Minibinder design against bacterial thioredoxin

A phenylalanine in a surface loop is the landmark of this site on bacterial thioredoxin. On one side of it lies a largely hydrophobic stretch of helix, and on the other a more polar surface of strand and helix. Structures and binding effects here all come from computation, and none has been measured.

Target sequence: MLMGTLFLASCDSAEAPKGSVFETEPAASPQKTGATETAQKNDIQVPVPGMVTMVDLGAKSCIPCKMMTPILEELEKEYKDRAAIVFIDVWKRPDQTPLFGIKAIPTQIFYDKNGKEVRRHEGFMDKQSISNILEKLLRQ

Starting binder, 76 residues: MLFEDIQRFFREADQLLAEAESEEEFERGFNRLRRRYVREMREEPDPDYQEMADYFKNNMRPTLELLKEQVRERLQ

Computed backbone of the complex, before any changes:
Amino acid sequence: MLMGTLFLASCDSAEAPKGSVFETEPAASPQKTGATETAQKNDIQVPVPGMVTMVDLGAKSCIPCKMMTPILEELEKEYKDRAAIVFIDVWKRPDQTPLFGIKAIPTQIFYDKNGKEVRRHEGFMDKQSISNILEKLLRQ
Amino acid sequence: MLFEDIQRFFREADQLLAEAESEEEFERGFNRLRRRYVREMREEPDPDYQEMADYFKNNMRPTLELLKEQVRERLQ
Repeated sequence: MLMGTLFLASCDSAEAPKGSVFETEPAASPQKTGATETAQKNDIQVPVPGMVTMVDLGAKSCIPCKMMTPILEELEKEYKDRAAIVFIDVWKRPDQTPLFGIKAIPTQIFYDKNGKEVRRHEGFMDKQSISNILEKLLRQ
Repeated sequence: MLFEDIQRFFREADQLLAEAESEEEFERGFNRLRRRYVREMREEPDPDYQEMADYFKNNMRPTLELLKEQVRERLQ
């Protein structure tokens, strides 16, 4: 049964075996049991001891998250040595999302000098609103 | 640019905040301002503007409530 259909010229040589195959050694290792130690040590220290701290949990890809970036840069300069301004990229550090219990990004979390969480905000947050909260916390 | 437009939005919202005589007045002004920015952002072909317009349309309630707190504090 030969259908004289058009032959697409041989653009189809894509079935060549992939040269360097997938690096497919799956970590072979199954996800190991719950007592895994890999993330036992959190190397991101938030809240910063003794300091008013604001953490922005976000990403480089979502537009409201991207709009936070220049605000965080300004705040880091303005609050150097007065308050800790910290950004956590949730795609680079997916282990951090459960530790903070966030449901959306970006999210900002504010801590007083004693390390107590005092409020959080979901979504984009403008610089003046952040500064107002930081200044109140710094007066305490 | 988008960030500069967002900065301008918040400067205009700050003017509304400083002038409002009630939270209700602020909320009405904020929502008129927000809707104007949505319309203007929809006119831009850049997909980032479209995403931010959607955000302004659907996700600004936490921002509104935060700024209403500031109105309330000013009026005390």

The binder meets that phenylalanine, F124, with its first and third helices. Each mutant is built on and compared with the baseline, the best design up to that point. Edited positions are always the binder's, and the residues they touch are the target's.

Mutant 1. F3Y+L66D+E73D changes three contacts: F3 rests on M67, P70 and I71, L66 lies against H121, M125 and S129, and E73 forms a salt bridge with K136. The mutant ranks lower and cannot be placed reliably on the target. Putting a hydroxyl and a carboxylate into mostly nonpolar contacts may be costly, as may shortening the salt bridge partner.

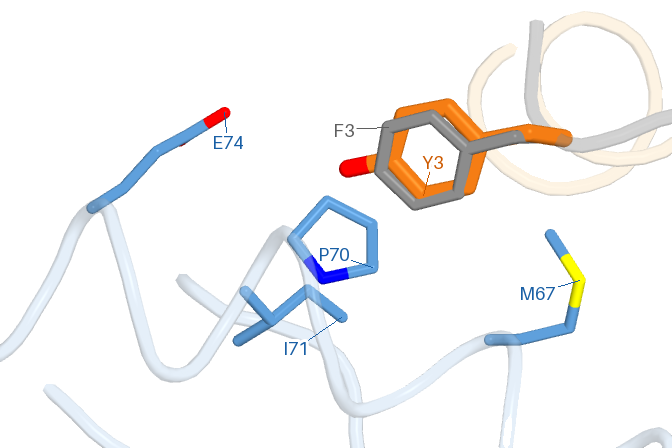
F3Y beside the target's M67, P70, I71 and E74, with the old side chain gray, the new one orange and target residues blue. Here and below, any dashes link polar atoms that lie close in one sampled model; only those that persist from model to model count as bonds in the text.

Mutant 2. F3L+L66Y shrinks the side chain on M67, P70 and I71 and enlarges the one on H121 and M125. Predicted affinity is much lower, and the binding mode is uncertain. Leucine may cover too little at position 3, or tyrosine may crowd position 66.

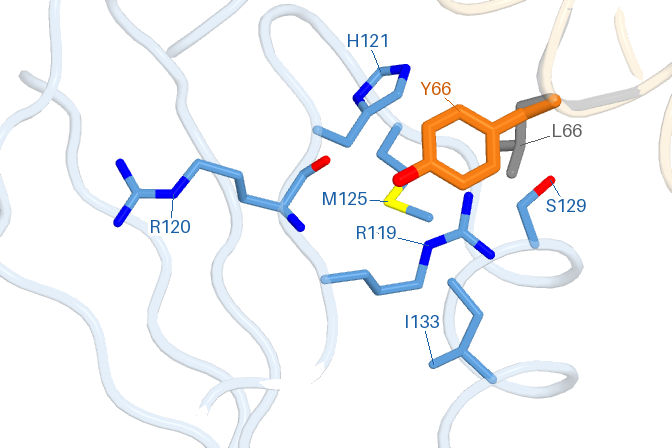
L66Y, overlaid on the baseline pose, near target H121, M125 and S129.

Mutant 3. L2F+F10Y alters helix 1, where L2 touches M67 and F10 covers F124 and D126. The pair is predicted to impair binding. No dependable complex emerges, so it is only a guess that the extra bulk fits poorly.

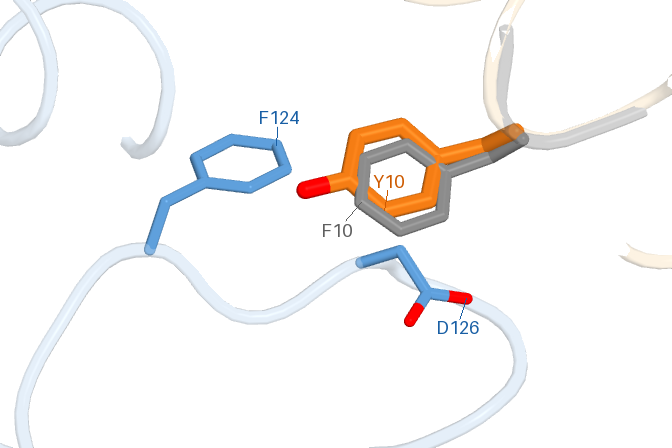
F10Y, overlaid on the baseline pose, with target F124 and D126.

Mutant 4. F3I+M52Y+T63L replaces the ring on M67, P70 and I71, the methionine on I63 and P64, and a threonine that grazes H121 and F124. It ranks far lower, with no trustworthy placement. A rigid ring may not fit where flexible methionine does, though either other edit could be responsible.

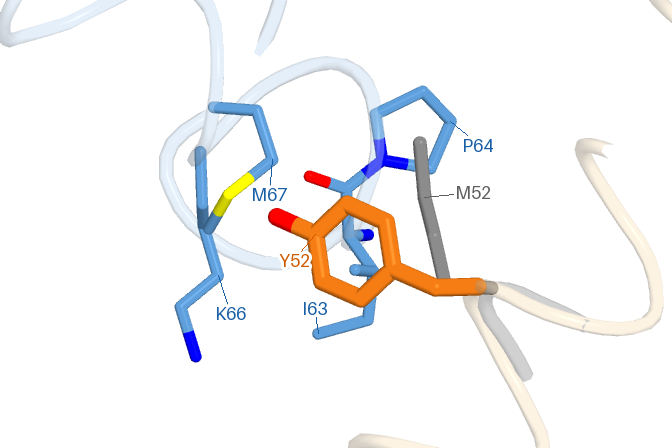
M52Y, overlaid on the baseline pose, among target I63, P64, K66 and M67.

Mutant 5. L2I+Y55W edits the leucine on M67 and the tyrosine that lies against P64 and F124 and hydrogen-bonds to the F124 backbone. The combination is predicted to be strongly deleterious, and its position on the target is unresolved. Tryptophan may be too large here, and β-branched isoleucine is less suited to a helix than leucine.

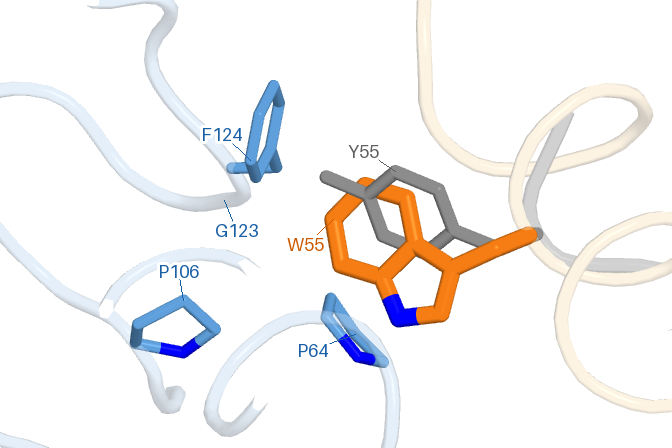
Y55W, overlaid on the baseline pose, near target P64, P106, G123 and F124.

Mutant 6. In E51S+T63Y, the outgoing glutamate touches I63 and hydrogen-bonds to its backbone, while the threonine only brushes H121 and F124. These edits are predicted to weaken binding greatly, and the docking is again uncertain. Serine may be too short to cover I63, or binder position 63 may lack room for a ring.

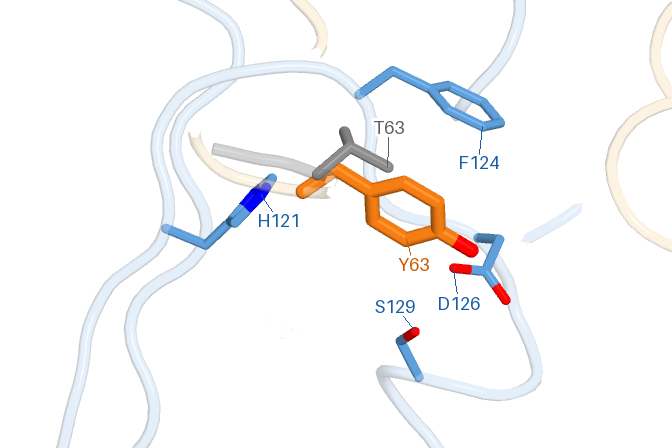
T63Y, overlaid on the baseline pose, near target H121, F124, D126 and S129.

Mutant 7. L2I+D48E+E73L changes the residues that touch M67, I63 and K136, respectively. Predicted affinity falls sharply, and no convincing pose remains. Leucine cannot form a salt bridge with K136, but L2I, shared with mutant 5, is also a suspect.

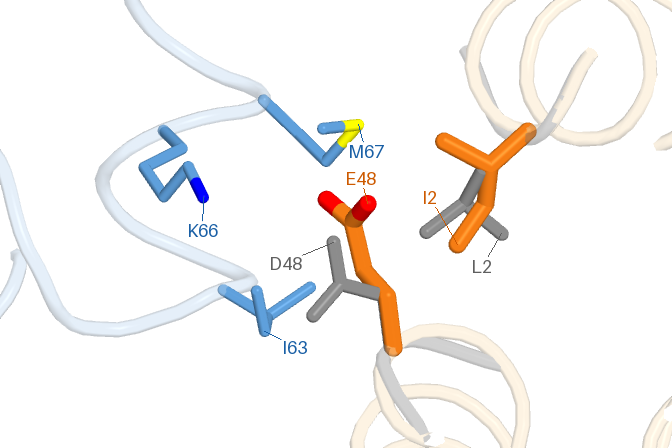
D48E and L2I, overlaid on the baseline pose, with target I63, K66 and M67.

Mutant 8. D48P+P62E puts a proline where aspartate meets I63 and removes the one resting on H121. The mutant ranks much lower and has no well-defined bound position. Proline restricts the backbone, so both edits could reshape helix 3.

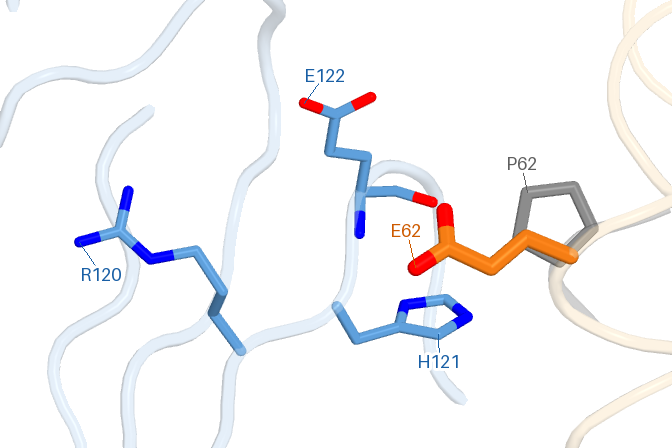
P62E, overlaid on the baseline pose, beside target R120, H121 and E122.

Mutant 9. I6V+D14H trims an isoleucine lying on F124 and replaces an aspartate that hardly reaches Q128. The pair is predicted to improve binding greatly and becomes the baseline. V6 still touches F124, H14 hydrogen-bonds to D126 and leans on Q128, and the binder's M52 now reaches M67. Replacing a negative charge near D126 with a hydrogen-bond donor is a plausible cause, although the valine may contribute.

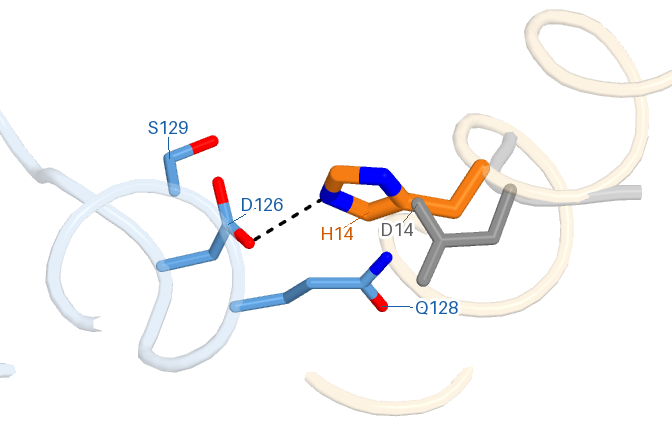
D14H with target D126, Q128 and S129.

Mutant 10. H14Y+Y55S+E73D changes the histidine on D126 and Q128, the tyrosine on P64 and F124, and the partner of K136. It ranks far below the baseline. Y14 keeps the histidine's contacts and adds hydrogen bonds to S129, but S55 only skims P64 and D73 loses the salt bridge. The binder's M52 gains F124, and T63 bonds to H121. The losses may outweigh these gains, or tyrosine may fit position 14 less well than its contacts suggest.

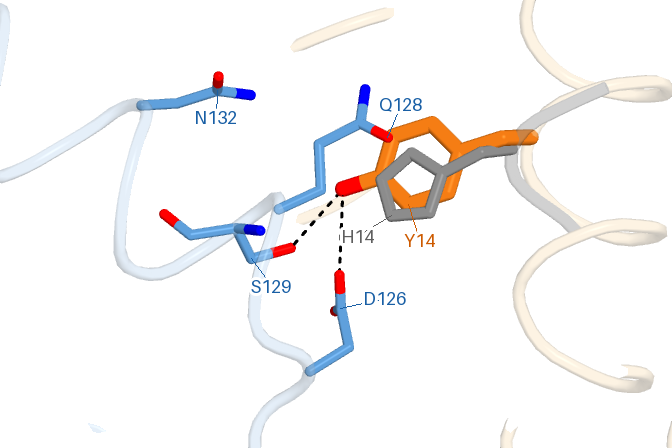
H14Y with target D126, Q128, S129 and N132.

Mutant 11. V6L+E51K edits the valine on F124 and the glutamate on I63. The result is predicted to be neutral, and neither edit is kept. L6 touches both M67 and F124, K51 stays on I63 without the backbone hydrogen bond, and the binder's M52 leaves P64. Unless the effects cancel, position 51 needs neither that bond nor a negative charge.

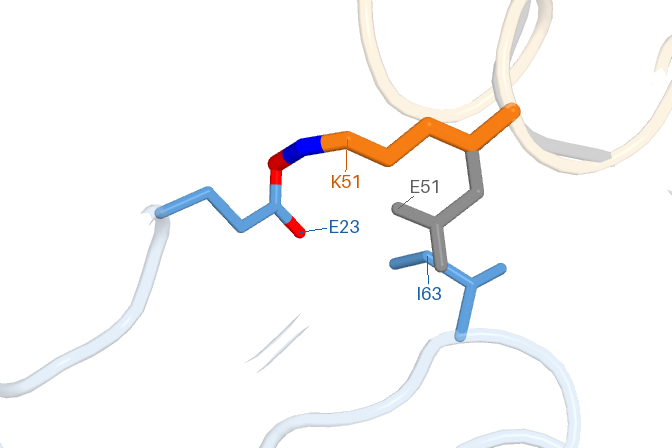
E51K, with the old binder overlaid on the new pose, near target E23 and I63.

Mutant 12. L2R+D48G replaces the leucine on M67 and the aspartate on I63. Predicted affinity is far lower. Neither new residue holds a steady contact, and the binder also loses the E51 hydrogen bond and the M52 contact with P64. V6 gains M67 and T63 bonds to the F124 backbone, apparently without making up for the weaker coverage of the hydrophobic helix.

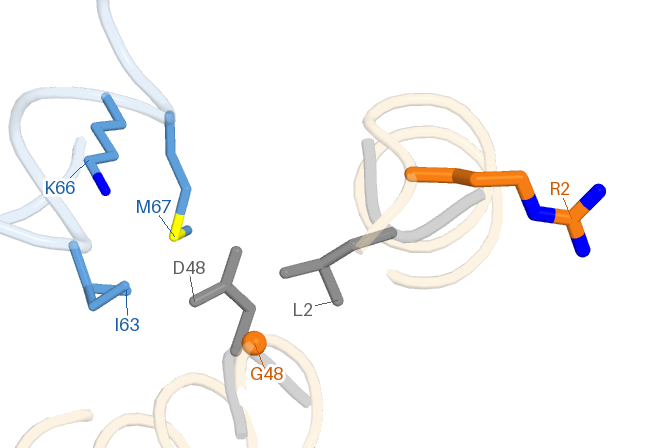
L2R and D48G with target I63, K66 and M67.

Mutant 13. Y55S+N58D removes the ring on P64 and F124 and changes an asparagine with no lasting target contact. It ranks about level with the baseline, which stays. S55 scarcely meets P64 and D58 makes no steady contact, but the binder's M52 reaches F124 and T63 hydrogen-bonds to H121, perhaps compensating. Y55S is thus tolerated here, which shifts suspicion in mutant 10 toward H14Y or E73D.

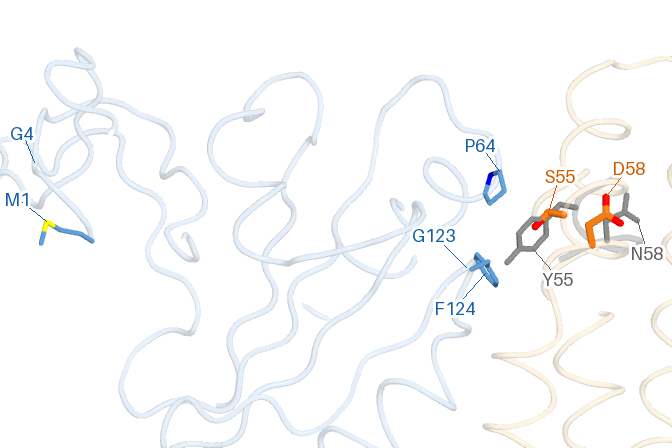
Y55S and N58D near target P64, G123 and F124.

Mutant 14. N58I+L67K+E69Y changes that same asparagine, a leucine grazing D126 and S129, and the glutamate paired with R119. The set is predicted to be highly deleterious. K67 forms a salt bridge with D126 and a hydrogen bond with S129, while Y69 only brushes R119 and I58 stays clear. The binder's P62 gains E122, but H14 loses D126, L66 loses M125 and Q70 loses N132. Lysine may compete with H14 for D126, and the missing R119 salt bridge may add to the cost.

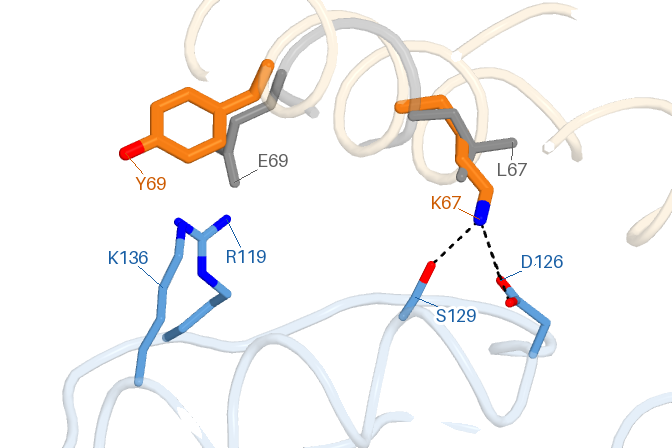
L67K and E69Y with target R119, D126, S129 and K136.

Mutant 15. F3A+M52F+L67A edits the ring on M67, P70 and I71, the methionine on I63, P64 and M67, and the leucine near D126 and S129. Together they are predicted to impair binding severely. A3 reaches only M67, F52 loses M67, the binder's A67 holds no contact, and E51 loses its hydrogen bond. Reduced hydrophobic packing is a likely explanation.

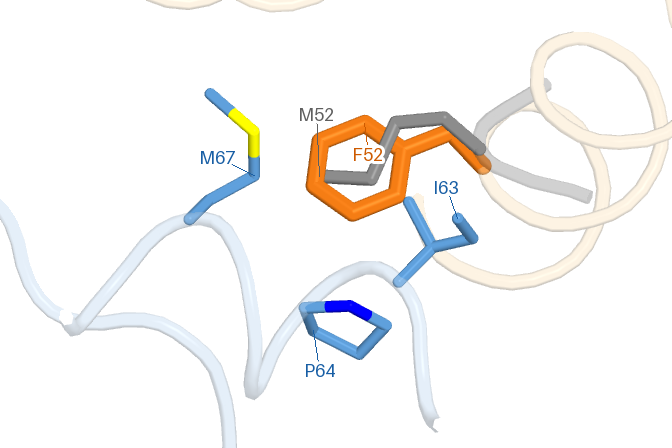
M52F with target I63, P64 and M67.

Mutant 16. L17V+E51L+K57A changes the glutamate on I63 and two residues with no steady target contact. The mutant ranks higher and is carried forward. L51 rests on I63 without the hydrogen bond, while V17 and A57 remain off the interface. The binder's D48 gains a salt bridge with K66, though M52 loses P64 and Q70 loses N132. Leucine plausibly suits nonpolar I63 better than glutamate does, but the other edits could act through the binder's fold.

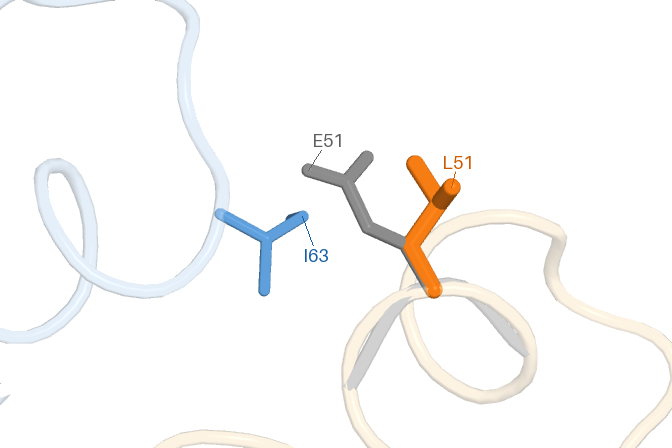
E51L, with the old binder overlaid on the new pose, beside target I63.

The best design is mutant 16, which carries I6V+D14H+L17V+E51L+K57A. It ranks far higher than the start, and its interface is predicted with confidence.

Final sequence: MLFEDVQRFFREAHQLVAEAESEEEFERGFNRLRRRYVREMREEPDPDYQLMADYFANNMRPTLELLKEQVRERLQ

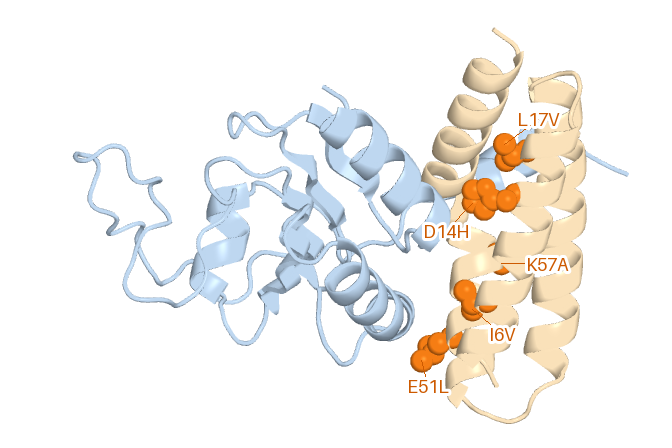
The final complex, with the target pale blue, the binder pale orange and side chains that differ from the start as orange spheres.

Every mutant combines edits, so preferences at single positions are inferences. The predictions favor hydrophobic coverage of the target's I63, M67, P70 and I71 by the binder's L2, F3, L51 and M52. They favor surrounding the target's F124 with a small aliphatic residue at position 6, F10 and Y55, although that tyrosine appears replaceable. On the polar side, they favor histidine at 14 facing D126, P62 and L66 against H121, and Q70 near S129. Acidic residues at 48, 69 and 73 pair with the target's K66, R119 and K136.

The predictions disfavor mutants that replace L2 or F3, put rings at binder positions 52, 63 or 66, remove or shorten the glutamates at 69 and 73, or set a lysine against D126 alongside H14.